Mutating a minibinder against a cyclophilin-like protein

The target was a cyclophilin-like domain-containing protein from Micrococcales, or possibly one domain of it. The binding site spanned strands and loops, with a mix of aromatic, aliphatic, polar and acidic side chains.

Target sequence: MLNRRHVLPALVAVLALTGCATAERAVTSGSTPTAAPPSPSSTVPSLSDLANGDVVPDTDGTPLTLTVGDRVVTARLNDTPAARALAEQLPLTLAFDDLNAVEKTAPLASPPSMAGMPSGDDPEVGDIGLWAPSGDLVLYYGDVGYWDGIARLGTFDDVEAIASLTGPFTGTLALG

Starting binder, a helical protein of 63 residues: QSLLEAQFEEMERLIEEIGLSELDPEEQRLYQEMRENRGDIDDRELRKLQAFILKAIKRKAAQ

The binder met the site with helices 1 and 3. Every mutation below was in the binder, and residues numbered 97 or higher belong to the target. Each candidate was made from the best design so far, called the reference. All structures and effects on binding were computed, and none was tested experimentally.

1. R47→D reversed a charge on helix 3. The arginine had formed salt bridges with target E103 and D136, rested against L99 and W131, and hydrogen-bonded through its backbone to N100. Predicted binding strength was far lower than for the reference, and the binder could not be placed reliably. Aspartate probably both lost the salt bridges and brought a repelling charge to an acidic patch.

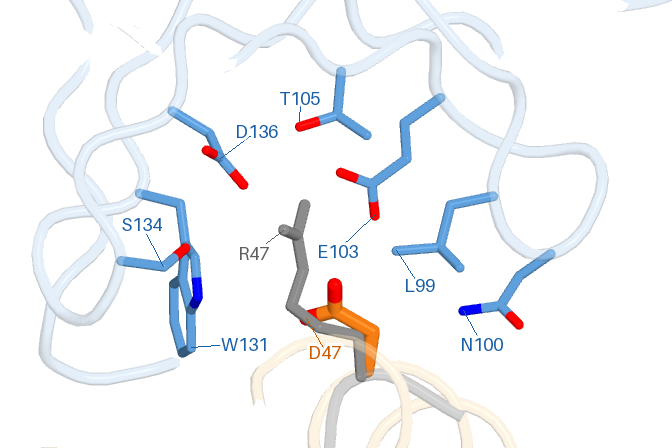
R47→D overlaid on the reference pose, with the old side chain gray, the new one orange, and target residues including E103, W131 and D136 blue. Dashes in these pictures mark polar contacts in a single prediction; only those that persist from model to model count as bonds in the text.

2. Q50→V and A51→L changed neighbors on helix 3. Q50 had lain against target W131 and W147, and A51 against N100. This binder was predicted to engage the target much less tightly than the reference. No dependable complex emerged. Valine may have been too short to reach the tryptophans, or leucine too large beside N100.

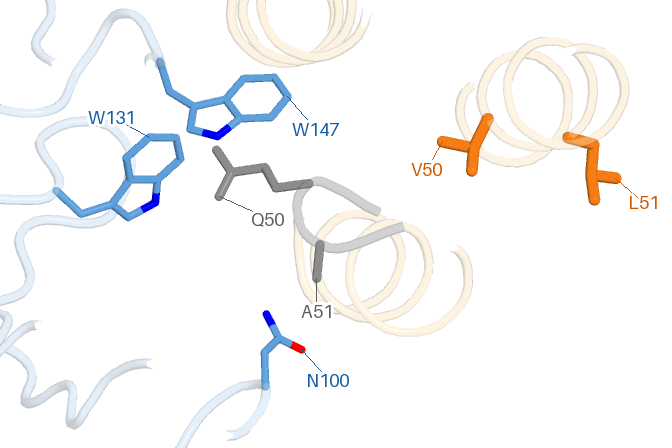
Q50→V and A51→L overlaid on the reference pose near target N100, W131 and W147.

3. D43→A and K58→H replaced two charged residues on helix 3. D43 had hydrogen-bonded to target W131 and S134 while sitting near the like-charged D136, and K58 had paired with D143. In the model, this candidate bound far more weakly than the reference. Its placement was uncertain. Any relief from repulsion was apparently outweighed by losing the hydrogen bonds, the salt bridge or both, since histidine is mostly uncharged at neutral pH.

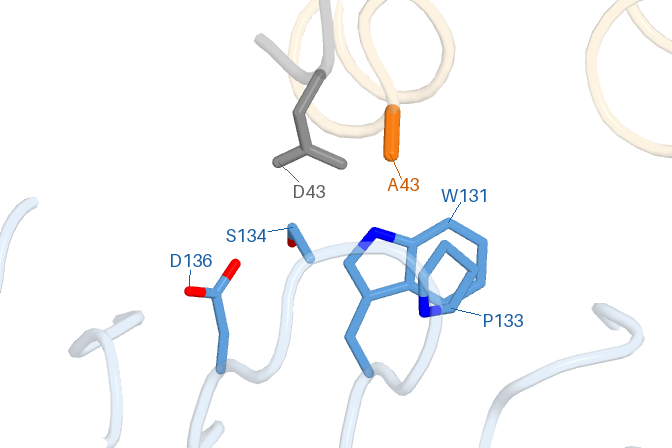
D43→A beside target W131, P133, S134 and D136.

4. L14→F and R47→Y put aromatic rings on helices 1 and 3. L14 had touched target W147, while R47 had bridged E103 and D136. Computed binding strength fell far below that of the reference, with no trustworthy pose. Tyrosine's lack of positive charge was a plausible cause, though the phenylalanine may have contributed.

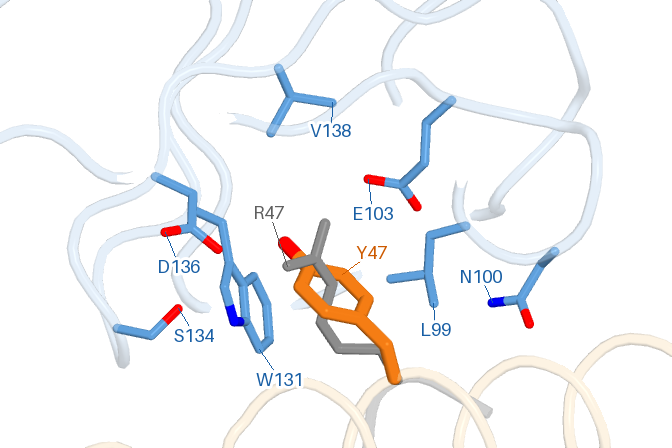
R47→Y overlaid on the reference pose among target L99, E103, W131 and D136.

5. E10→H changed a helix 1 residue with no consistent target contact, and Q50→F replaced the glutamine lying against target W131 and W147. The binder bearing both was expected to hold the target much less tightly than the reference. Its position was unresolved. A rigid ring may have fitted poorly beside the tryptophans, but neither mutation was tried alone.

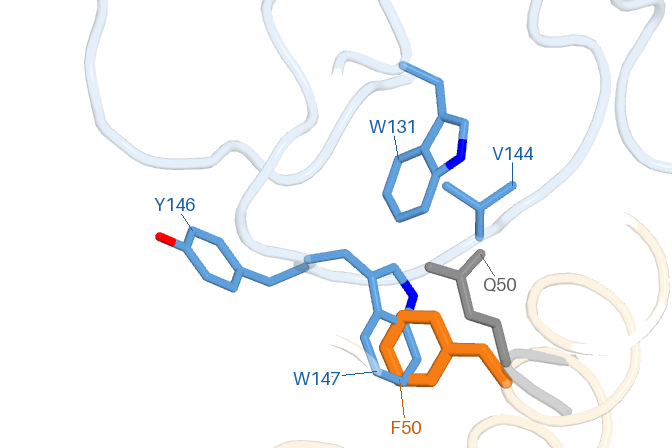
Q50→F overlaid on the reference pose near target W131, V144, Y146 and W147.

6. L3→Y and L54→Q replaced a helix 1 leucine touching target P133 and a helix 3 leucine covering D143, V144 and G145. This binder was predicted to bind far more weakly than the reference. Y3 still met P133, while Q54 kept V144 and G145 but traded D143 for W147. A polar amide probably covered this loop less well than leucine, although a cost from Y3 could not be excluded.

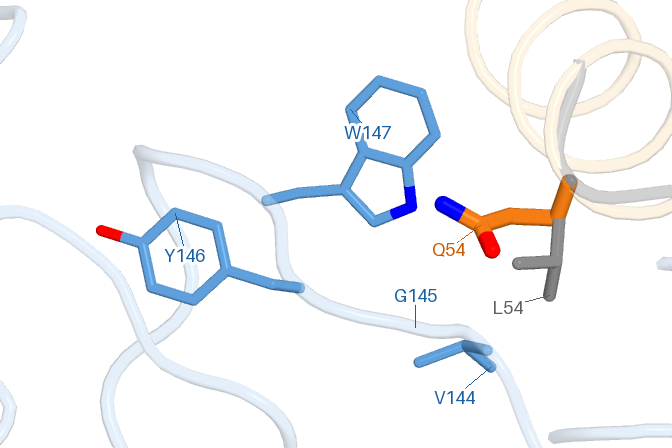
L54→Q near target V144, G145, Y146 and W147, with the reference overlaid on the new pose.

7. Q7→F on helix 1 came with R44→D on helix 3. Q7 had contacted target W131 and P133 and hydrogen-bonded to the D148 backbone, while R44 had only grazed D97. Modeled binding strength was far lower than for the reference, and no clear binding geometry appeared. Phenylalanine's bulk or a new negative charge near D97 could have been responsible.

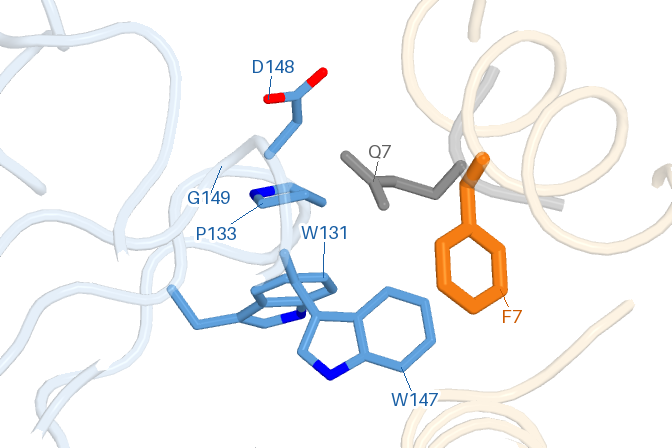
Q7→F overlaid on the reference pose near target W131, P133, W147 and D148.

8. R47→Q put a neutral amide in place of the arginine paired with target E103 and D136. The binder was predicted to engage the target far less tightly than the reference, and could not be positioned with confidence. Glutamine added no negative charge, which suggested that losing arginine's charge and reach was damaging even without repulsion.

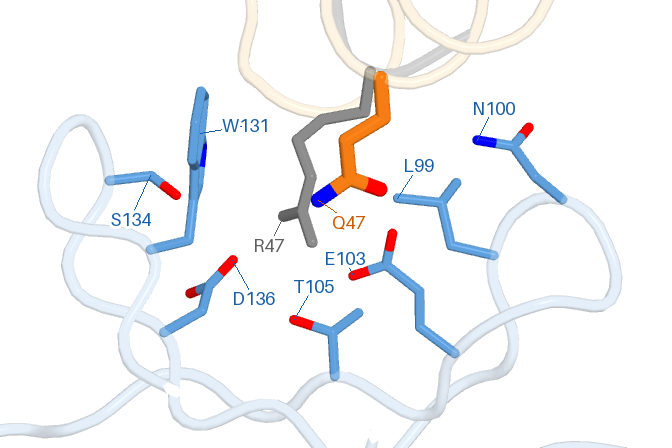
R47→Q overlaid on the reference pose among target L99, E103, W131 and D136.

9. L54→M exchanged the leucine on target D143, V144 and G145 for a longer, unbranched hydrophobic residue. In the model, this candidate bound more weakly than the reference. M54 contacted G145 and W147, leaving D143 and V144, and binder Q7 lost its packing against P133. Leucine's shape seemed to matter along with its hydrophobicity.

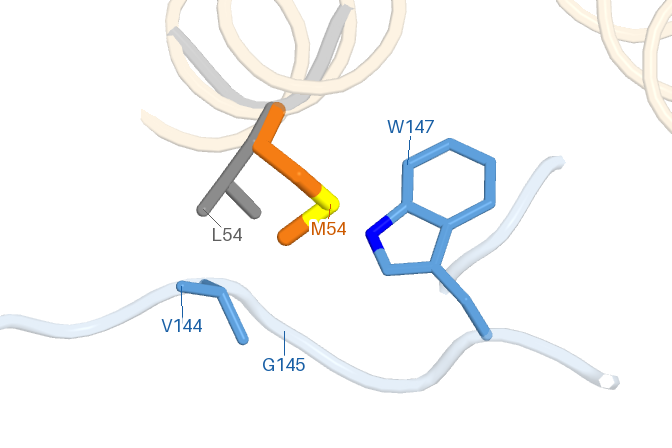
L54→M near target V144, G145 and W147, with the reference overlaid on the new pose.

10. Q7→S and R47→N shortened two side chains. Q7 had reached target W131, P133 and D148, and R47 the acidic pair E103 and D136. Predicted binding strength was far below that of the reference, with no reliable complex to inspect. Given the single mutations at position 47, the missing arginine was the likelier cause.

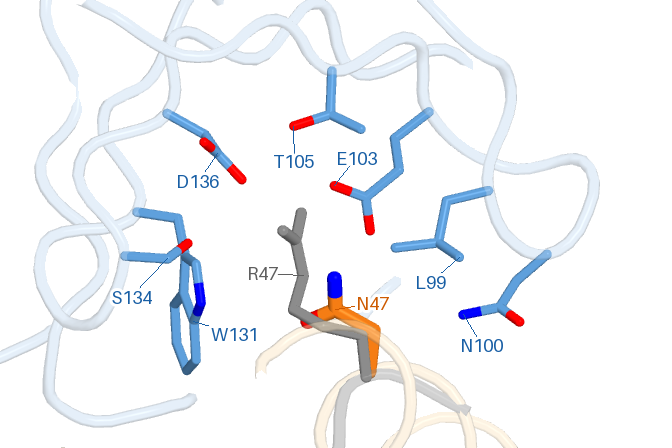
R47→N overlaid on the reference pose among target N100, E103, W131 and D136.

11. L54→S placed a small polar residue where leucine had covered target D143, V144 and G145. This binder was expected to engage the target much less tightly than the reference. S54 touched V144 and hydrogen-bonded to its backbone but no longer covered D143 or G145, and binder Q7 again lost its P133 packing. The new hydrogen bond apparently could not repay the lost hydrophobic surface.

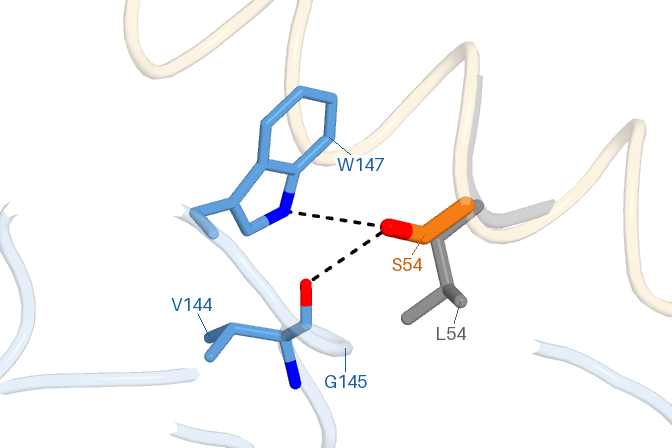
L54→S near target V144, G145 and W147, with the reference overlaid on the new pose.

12. M11→G removed a helix 1 side chain resting on target W147, and K48→H changed a helix 3 residue that had brushed N100. The candidate was computed to bind far more weakly than the reference. H48 gained a hydrogen bond to N100, but G11 hardly reached W147. Lost packing and glycine's tendency to loosen helices plausibly outweighed the gain.

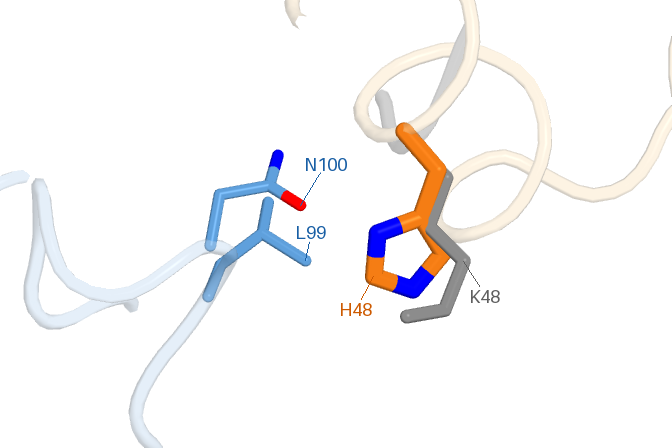
K48→H beside target L99 and N100.

13. M11→L and K48→A changed the same pair, which had met target W147 and, lightly, N100. Modeled binding strength was again far lower than for the reference. With the pose uncertain, contacts offered no explanation. Leucine and alanine both suit helices, so methionine's particular fit or the lysine's charge may have mattered.

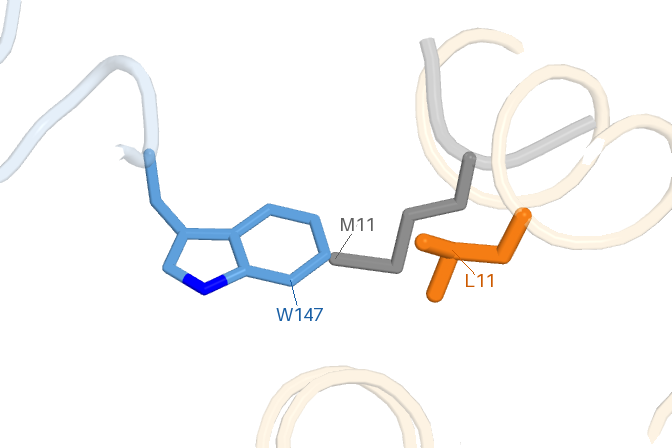
M11→L beside target W147.

14. D43→F and R47→F replaced the hydrogen-bond partner of target W131 and S134 and the salt-bridge partner of E103 and D136. The binder bearing both was predicted to hold the target far less tightly than the reference. It had no convincing placement. Phenylalanine can supply neither interaction, so these polar target groups were probably left unsatisfied.

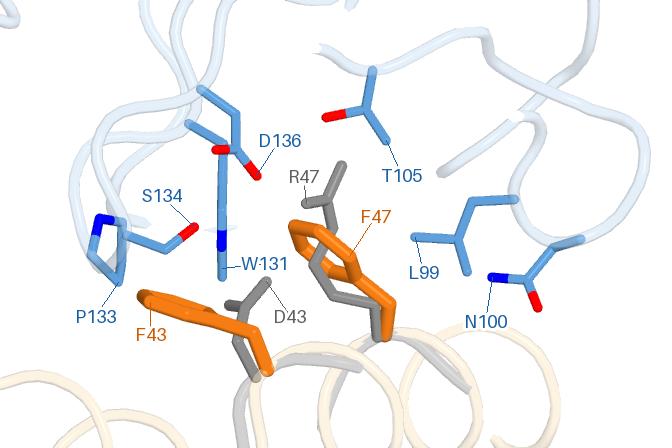
D43→F and R47→F overlaid on the reference pose near target L99, W131, S134 and D136.

15. Q7→S and E10→Q sat about a turn apart on helix 1. Q7 had contacted target W131 and P133 and bonded to the D148 backbone, while E10 had lacked a steady partner. This candidate was predicted to bind more strongly than the reference and replaced it. S7 only grazed W131, but Q10 lay against W147 and D148 and took over the backbone hydrogen bond. Removing a negative charge near D148 may also have helped, though the two mutations' shares were not separated.

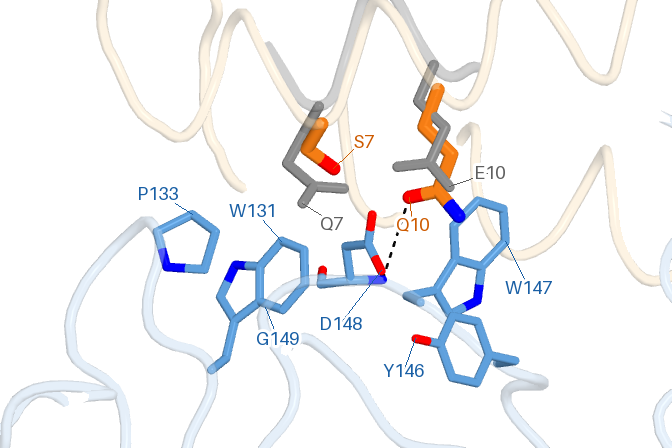
Q7→S and E10→Q near target W131, P133, W147 and D148.

16. L14→I altered a residue touching target W147, and S21→D changed a loop residue with no lasting target contact. Computed binding strength was higher than for the reference, so both were carried forward. I14 still met W147, D21 found no steady partner, and binder R44 gained packing against target L99. A subtle shift in how the helices sat was possible, but the contacts did not clearly explain the gain.

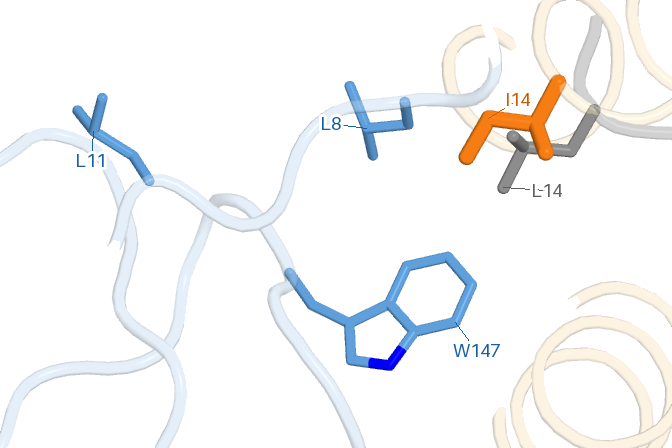
Binder mutation L14→I with target residues L8, L11 and W147.

17. A51→V enlarged the helix 3 alanine that had rested against target N100. This binder was predicted to engage the target more tightly than the reference, and the mutation was kept. V51 itself only brushed N100 and V102. Elsewhere, binder L46 gained packing against W131, and the Q10 contact with W147 seen in candidate 15 reappeared. The benefit may therefore have been indirect, through better seating against the tryptophans.

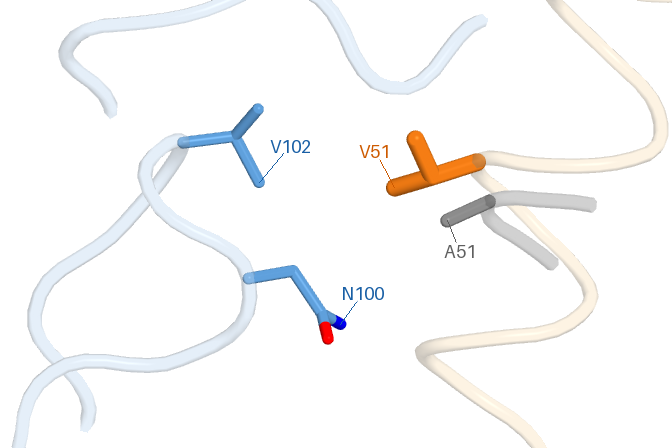
A51→V beside target N100 and V102.

Candidate 17 was the best overall, carrying Q7→S, E10→Q, L14→I, S21→D and A51→V. Its interface was modeled with confidence, and its predicted binding was far stronger than that of the starting design.

Final sequence: QSLLEASFEQMERIIEEIGLDELDPEEQRLYQEMRENRGDIDDRELRKLQVFILKAIKRKAAQ

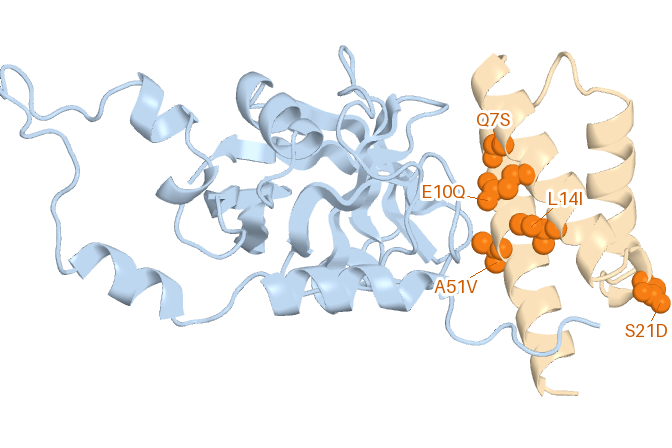
The final complex, with the target pale blue, the binder pale orange and side chains that differ from the start as orange spheres.

For a binder to this site, the predictions most clearly favored arginine at 47, pairing with target E103 and D136 while lying against L99 and W131, and leucine at 54, covering the loop from D143 to G145. Target W147 was best served by a mix of aliphatic and amide side chains: binder M11, I14 and I53, with Q10 and Q50. Q10 also bonded to the D148 backbone, in a design with a small serine at 7, and valine was preferred over alanine at 51.

The favored model also had binder L3 and L4 on target P133, L46 on W131, D43 hydrogen-bonded to W131, and salt bridges from R44 to D97 and from K58 to D143, though none of these positions was tested alone. The predictions argued against neutral or acidic residues at 47, and against polar residues or methionine at 54. Less firmly, because the evidence came from paired mutations, they discouraged adding aromatic rings to the interface or replacing M11, D43, R44, K48, Q50 or K58.